Mutational analysis of an antibody Fv modelled against Immunity protein 53

The target is Immunity protein 53, or possibly one domain of it. The site is largely helical, bordered by strand and loop residues, and mixes hydrophobic, polar and charged side chains.

Target sequence: MDQALYSEVTLKYLIQNHIEFSENVDFKEDKSFECSVKSMSGNRFLWISTYDLEITIGFENSEKECDWHFHIGSSGGNNQHEELKELTKELNKILSNEQVFILENDKYIPFDKNERSAVKENKKLFVWGEI

Starting Fv: VH: QVQLVQSGAEVKKPGASVKVSCRASGYTFTGDIISWVRQAPGQGLEWMGWIHPKLGLSDYSQKLQGRVTMTTDTSTNTVYMELRTLQSDDTAVYYCARIPIPDPRSSPEENMMVWGQGTTVTVSS VL: DVVMTQSPLSLPVTLGQPASISCRSSQSLLRPIGYNSLNWFQQGPGQSPRRLIYKASNRDSGVPDRFSGSGSGTDFTLKISRVEAEDVGVYYCMQTLKLLLTFGGGTKVEIK

A model of the two together, with the target as the first chain:
């Protein structure tokens, strides 16, 4: 699998379907890229990377300190078309304020309210538009 | 103000090529997208393709794939659209347009889609 | 491709009367961040297109307040509250959800 081709296909998809990611794109020497969209307050970046033939999505602050990240499809590019569909699902959940976050130790951590009905009464919940 | 200024009108014979320029002023290409659109006489608007000028990435309509090439000269803040193997039905006004990037923090000016003035290309035998 | 369907194709209007133009998309134009990627353009005779409305309902700078846009998802409307002579021309809706830009077929507004 060619890293440059993997990155190009991923980036064209992002530009075509999520144009907000076209503004801040940085290609690396290994032909992977990073791109990001800034949160409303500017305190966080929703970033995407193609490092090592894998789509990664997460939050970073301005100092590149990561709150969280996870890998989409971690198959080494085996089925990039399905990886891109999954990426869109995750982006839409975040950008539409459906994904909820808990602030712990100055990090916004994804919270799945459907996984547990027990409410963390002492934890403040956030969505992307509040960050 | 942000402007897109296009090259002048052209008259071509069938089989020739045309290269239309689109120069941005009032801003420098960063992450924005330039789209090319054409309009045949008495017809609606037809999308031709887009280019990301900074990255050199482009994509074209399926109808024009193989006949169109879009390029950038960052030193002159200019994008080019070249259409090859011209036919009479390529007679049209050709527009470049800046596609606004969705950002809720953007000023109204940053959300403004800017069209070039158009370049008339006439293809006649 | 996102198919844009516009109606009517021709709209003769008496000066001072309202006009209404409909645009329908084959898929929702509502972005996850909460706005619609739908634009309205006016093209006068011999002129390049001029944007009137962005995000379905926001007037561009310098656009008279007699123009208003409404709708969400797949159905959108452009209204002119009182048509003036300078409003003649062809009106287009256009989606920017996808960079493969698609346009409505146009509505020719003319004074009868």

Binder residues carry the prefix H: (heavy chain) or L: (light chain), and target residues carry none. Numbering is sequential along each chain. Every structure and every change in binding described here is computed by a model, not measured.

In the starting design, CDR-H1, CDR-H2 and CDR-L3 face the stretch from Glu8 to Phe27, CDR-H3 reaches Glu23 and Lys38 to Met40, and CDR-L1 meets Glu20, Asn92, Leu95 and Ser96. Each variant is compared with the template, the best design up to that point.

The variant H:R105H/H:S106K/L:I33Q has stronger predicted binding and becomes the template. In CDR-H3, H:Lys106 forms a salt bridge with Glu23 where serine had no steady contact, although H:Asp103 now lies near that same carboxylate. H:His105 packs against Lys38 and Met40 as arginine did, its backbone hydrogen-bond partners shifting from Lys38 and Ser39 to Ser39 and Met40. L:Gln33 retains the contact with Leu95 and adds a hydrogen bond to Glu20. Supplying partners to both glutamates plausibly helps, but the three contributions cannot be separated.

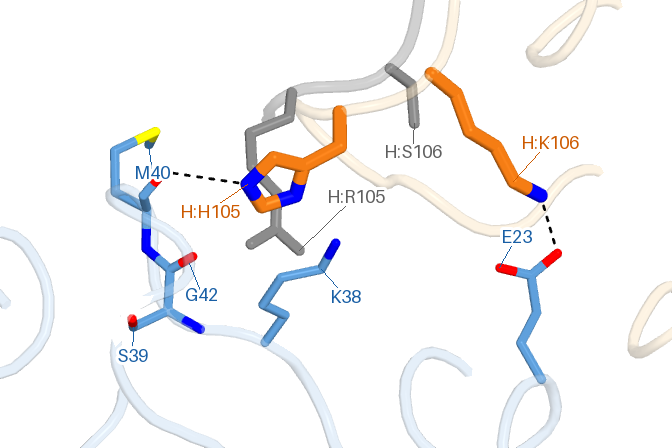
H:R105H/H:S106K near Glu23 and Lys38 to Met40, with old side chains gray, new ones orange and target residues blue. These views use one predicted model apiece and draw its polar contacts as dashes; the text counts only contacts that most of the models share.

With H:H52Y/H:S58N/L:K98R, predicted binding is much weaker. The mutated residues keep their hydrogen bonds to Ser22, Lys12 and Asn17, respectively, but H:Gly31 loses its backbone bond to Ser22 and H:Leu55 trades Phe27 for Leu11. The larger tyrosine may displace its neighbors, though the contacts hardly explain so large a loss.

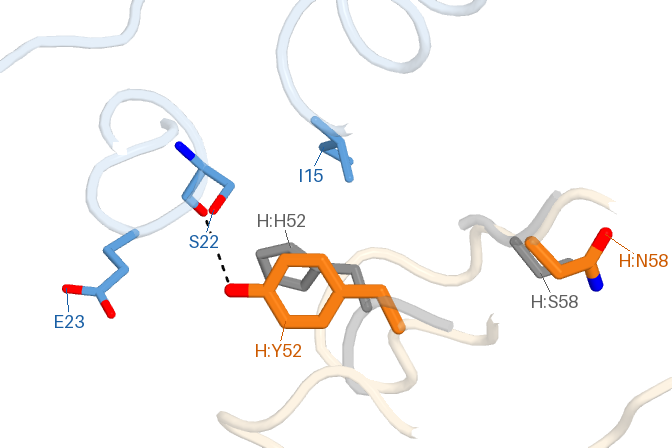
H:H52Y/H:S58N beside Ile15, Ser22 and Glu23.

H:I99G/L:R31N/L:K98R is computed to be unfavorable. H:Gly99 and L:Asn31 give up the light contacts their predecessors made around Ile19, and L:Gln33 loses its bond to Glu20. L:Arg98 only grazes Gln16 and Asn17, whereas lysine hydrogen-bonded to Asn17. Arginine kept that bond in the preceding variant, so its loss seems to depend on context.

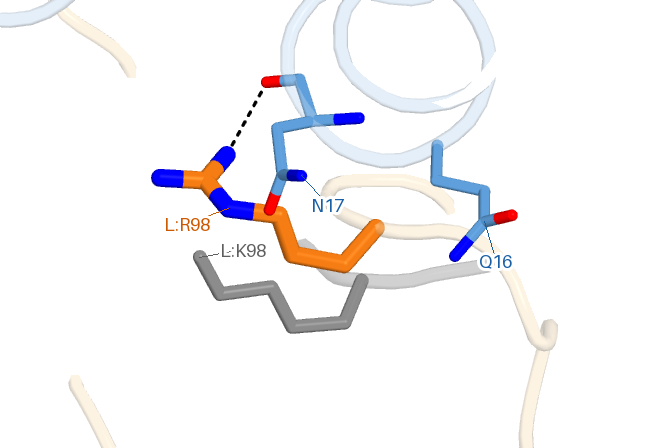
L:K98R beside Gln16 and Asn17.

By the model, H:D103T/L:P32I/L:K98H is far less likely to bind. Threonine removes a negative charge near Glu23, which ought to be helpful. However, L:His98 lacks the bond to Asn17, and both L:Ile32 and its neighbor L:Gln33 lose touch with Leu95. Proline's compact ring may seat CDR-L1 on this helix better than a branched side chain does.

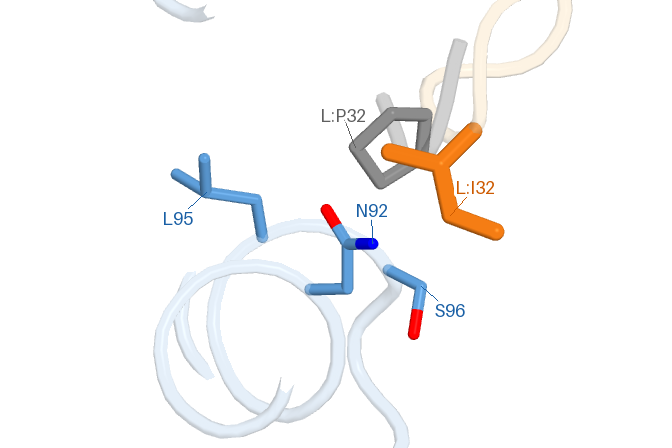
L:P32I with Asn92, Leu95 and Ser96.

H:G31D/H:W50M/L:P32Q is predicted to destabilize the complex greatly. H:Met50 scarcely reaches Ile15, which the broad indole covered. H:Asp31 forfeits the backbone bond to Ser22 and sets a carboxylate against Glu23. In CDR-L1, L:Gln32 lacks proline's contact with Asn92, while L:Gln33 releases Glu20 and Leu95, so the damage appears spread over both chains.

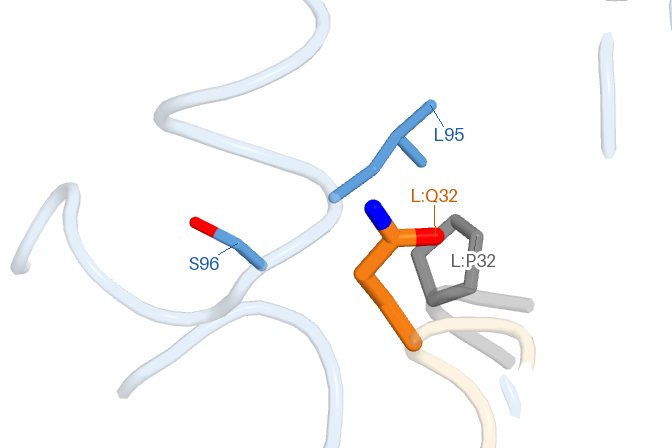
L:P32Q near Leu95 and Ser96, with the old binder laid onto the new pose.

For H:S58R/H:D59L/H:I101K, predicted binding falls sharply, and the model cannot place the Fv with confidence. In the template, the H:Ser58 backbone bonds to Lys12, H:Asp59 brushes Gln16, and H:Ile101 rests on Ile19, Glu20 and Glu23. Arginine near Lys12 or a charge against Ile19 could be costly, but no reliable new contacts exist to test either idea.

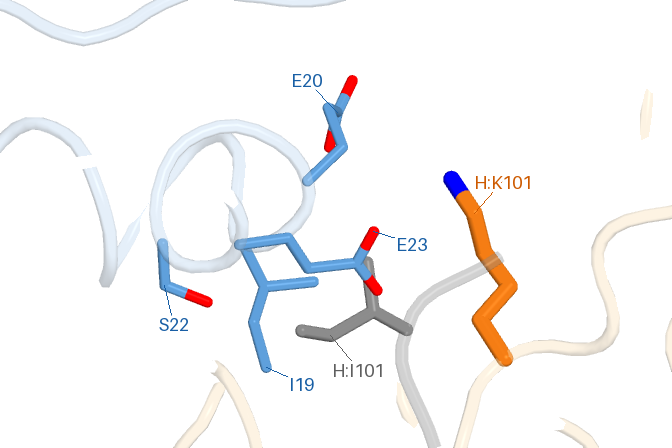
H:I101K with Ile19, Glu20, Ser22 and Glu23.

The combination H:L57N/H:S58D/L:P32G is computed to be strongly unfavorable. H:Asn57 keeps Leu11 but loses Glu8, and H:Asp58 no longer makes the backbone bond to Lys12. L:Gly32 exchanges proline's packing for a backbone bond to Asn97, while L:Gln33 moves from Glu20 and Leu95 to Lys38 and Met40. Flexible glycine probably lets the loop settle differently.

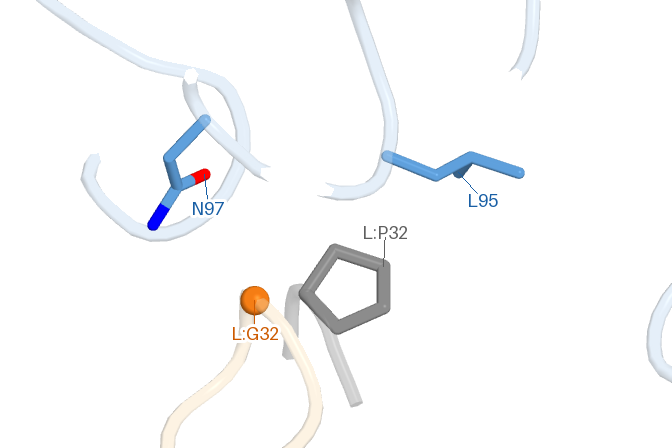
L:P32G near Leu95 and Asn97, with the old binder laid onto the new pose.

H:L57I/H:I101V/L:L99F is predicted to stabilize the complex, and these mutations join the earlier three in the template. H:Ile57 leaves Glu8, keeps Leu11 and gains Lys12 and Phe27, a more hydrophobic setting for an aliphatic side chain. The smaller H:Val101 still contacts Ile19, Glu20 and Glu23. L:Phe99 lies on Gln16 and Ile19, though no longer on Ile15, and makes a main-chain hydrogen bond with Gln16, which L:Leu100 now also touches. Improved packing presumably outweighs the loss of the H:Gly31 bond to Ser22, although no single mutation can be credited.

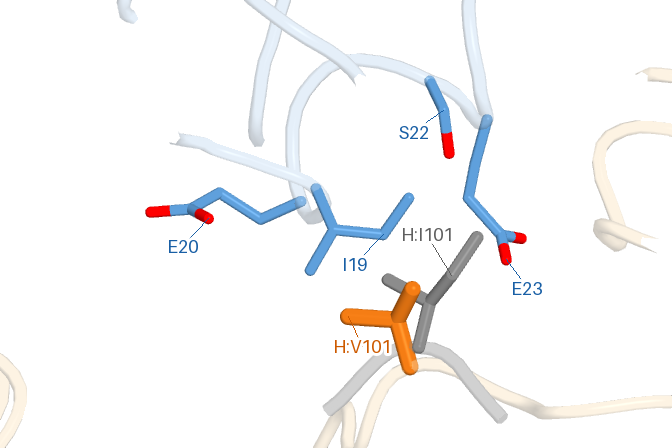
H:I101V with Ile19, Glu20, Ser22 and Glu23.

Predicted binding is far weaker for H:D32Y/L:R31K/L:F99G. H:Tyr32 replaces a like charge near Glu23 with packing, and L:Lys31 preserves arginine's salt bridge to Glu20. L:Gly99 keeps the main-chain bond but has no side chain to cover Gln16 and Ile19, a likely source of the loss. H:Pro104, L:Pro32 and L:Leu100 also part from Met40, Leu95 and Gln16, respectively.

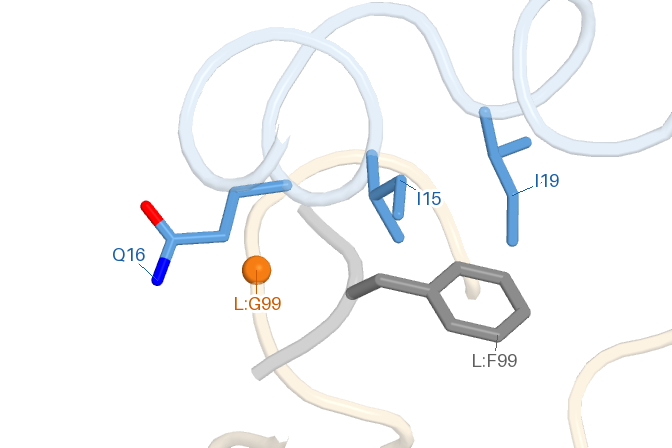
L:F99G with Ile15, Gln16 and Ile19.

H:W50F/H:P104D/L:L100N leaves the Fv much less likely to bind, by the model. H:Phe50 still covers Ile15 and adds Gln16, but H:Asp104 hardly meets Met40, and L:Asn100 loses leucine's contact with Gln16. Replacing these two nonpolar side chains with polar ones may cost more than a new bond from H:Asp59 to Gln16 returns.

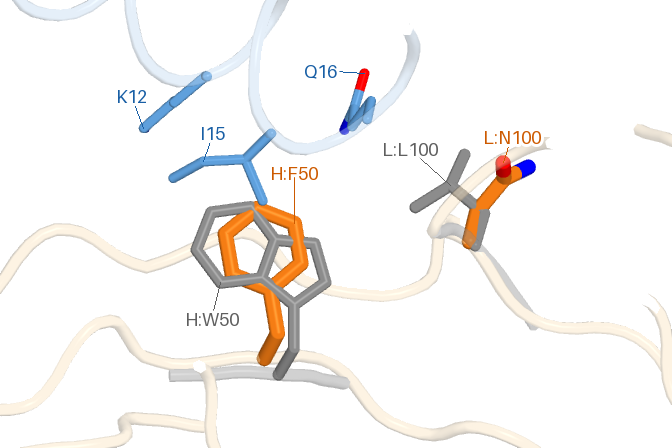
H:W50F/L:L100N around Lys12, Ile15 and Gln16.

The mutations H:G31H/H:D32Y/H:S58D weaken predicted binding. Neither H:His31 nor H:Tyr32 holds a steady target contact, so removing the charge near Glu23 brings no new interaction. H:Asp58 retains the backbone bond to Lys12. H:Ile33 moves from Ile15 to Ile19, suggesting that the bulkier residues shift CDR-H1, and L:Leu100 leaves Gln16.

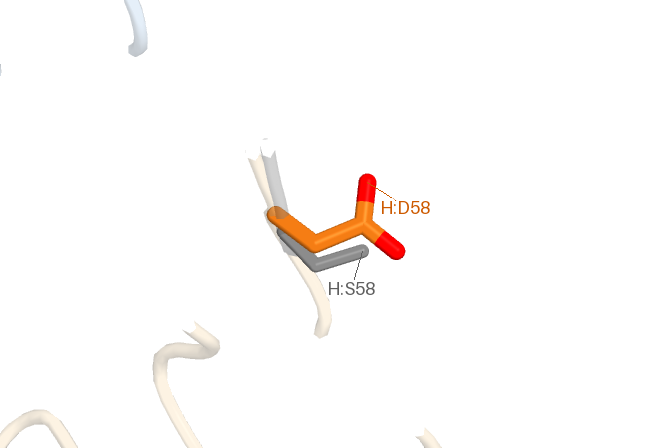
H:S58D, with no target residue close enough to be drawn.

H:I57A/H:S58K/L:F99P is computed to be highly unfavorable. Alanine is apparently too short to reach Leu11, Lys12 and Phe27 as isoleucine did, and H:Lys58 loses the backbone bond to Lys12 while bringing a like charge. L:Pro99 contacts Ile15 and Gln16 but not Ile19. The main-chain bond to Gln16 also disappears, consistent with proline's lack of an amide hydrogen.

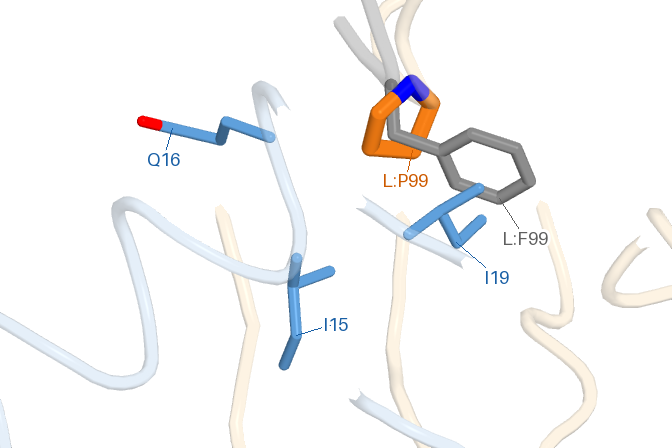
L:F99P with Ile15, Gln16 and Ile19.

For H:G31S/H:S58D/L:P32N, the model predicts marked destabilization. H:Ser31 packs against Glu23, H:Asp58 keeps the bond to Lys12, and L:Asn32 retains all of proline's partners while adding a hydrogen bond to Asn92. These contacts do not explain the result. A cost in loop conformation from replacing glycine or proline is possible.

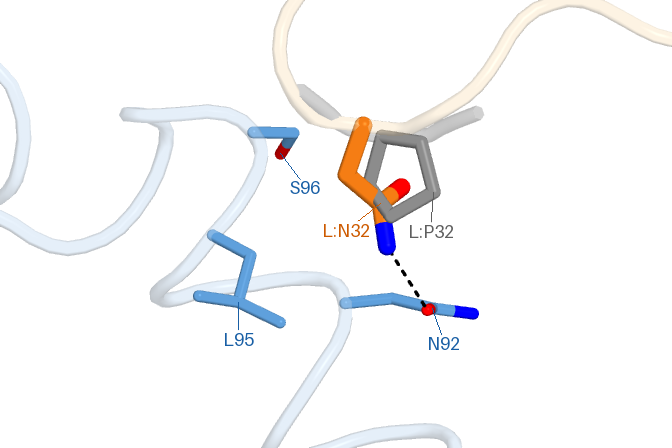
L:P32N with Asn92, Leu95 and Ser96.

H:G31N/H:L55I/L:P32Q gives weaker predicted binding. H:Asn31 gains a bond to the Glu23 backbone, H:Ile55 adds Leu11 to leucine's contacts with Val25 and Phe27, and L:Gln32 keeps Asn92, Leu95 and Ser96. Again the contacts offer no explanation, and again the same glycine and proline have been replaced.

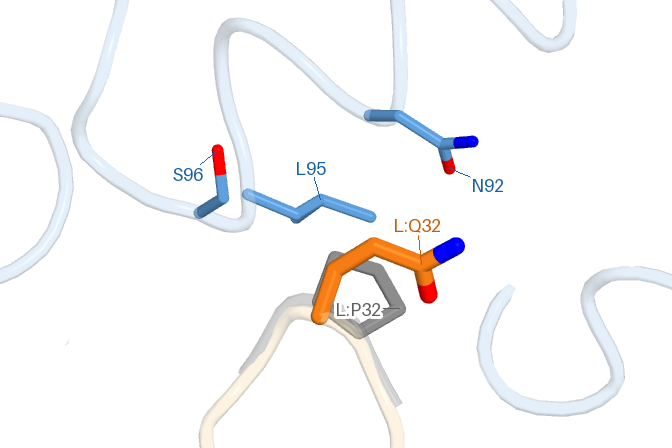
L:P32Q with Asn92, Leu95 and Ser96.

With H:I33Y/H:V101Y/L:F99D, the Fv is far less likely to bind, by the model, and no dependable arrangement of the complex emerges. The original residues cover Ile15, Ile19 and their neighbors. Two tyrosines may crowd this surface, and aspartate would put a charge where phenylalanine met Ile19.

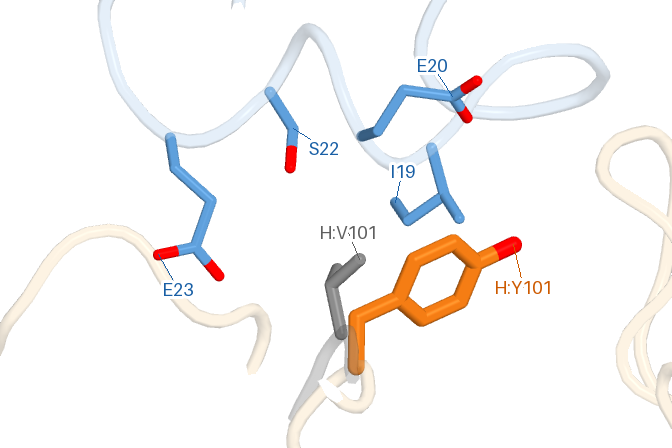
H:V101Y near Ile19, Glu20, Ser22 and Glu23, with the variant laid onto the earlier design's pose.

H:L55Y/H:S58L/L:K98M lowers predicted binding substantially. H:Tyr55 keeps Val25 and Phe27 and adds a bond to the Val25 backbone. However, H:Leu58 loses the backbone bond to Lys12, and L:Met98, lacking lysine's amine, loses the bond to Asn17. These polar losses may outweigh the gain.

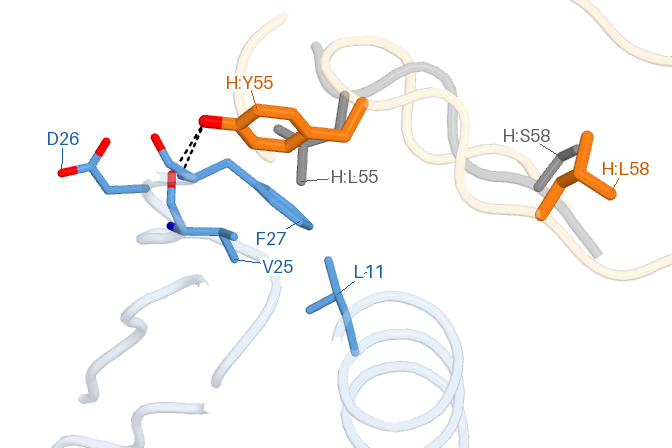
H:L55Y/H:S58L near Leu11, Val25, Asp26 and Phe27.

The best design overall is therefore H:L57I/H:I101V/H:R105H/H:S106K/L:I33Q/L:L99F. Its predicted binding is much stronger than that of the starting Fv, and its interface is modelled with confidence.

Final Fv: VH: QVQLVQSGAEVKKPGASVKVSCRASGYTFTGDIISWVRQAPGQGLEWMGWIHPKLGISDYSQKLQGRVTMTTDTSTNTVYMELRTLQSDDTAVYYCARIPVPDPHKSPEENMMVWGQGTTVTVSS VL: DVVMTQSPLSLPVTLGQPASISCRSSQSLLRPQGYNSLNWFQQGPGQSPRRLIYKASNRDSGVPDRFSGSGSGTDFTLKISRVEAEDVGVYYCMQTLKFLLTFGGGTKVEIK

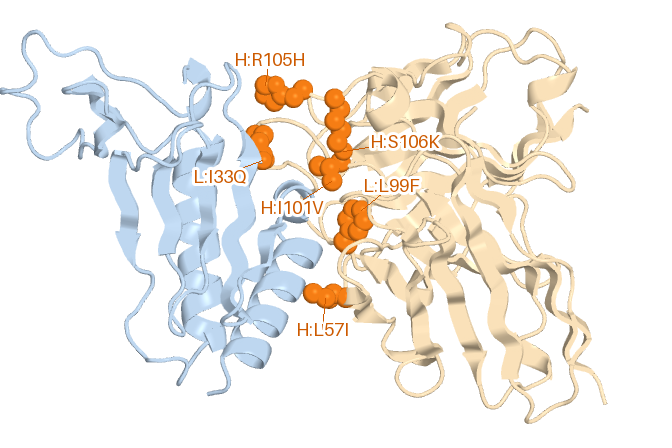
The final complex, with the target pale blue, the binder pale orange and side chains that differ from the start as orange spheres.

The predictions favor a nonpolar center edged by polar partners, with the caveat that every mutation was tested alongside others. H:Ile33 and H:Trp50 cover Ile15, a compact aliphatic residue at H:101 and a large hydrophobic one at L:99 cover Ile19, and L:Leu100 rests on Gln16. Branched aliphatic side chains at H:55 and H:57 suit Leu11, Val25 and Phe27, while H:Pro104 and H:His105 meet Met40. Around these, the model favors positive charges at H:106 for Glu23 and L:31 for Glu20, hydrogen-bond donors at L:Gln33 for Glu20 and L:Lys98 for Asn17, and the bond from H:His52 to Ser22.

The predictions argue against stripping the central side chains, charging them or crowding them with tyrosine. They also favor leaving H:Gly31, H:Ser58, L:Pro32 and L:Lys98 alone, since every variant altering one of them has weaker predicted binding, sometimes despite added contacts.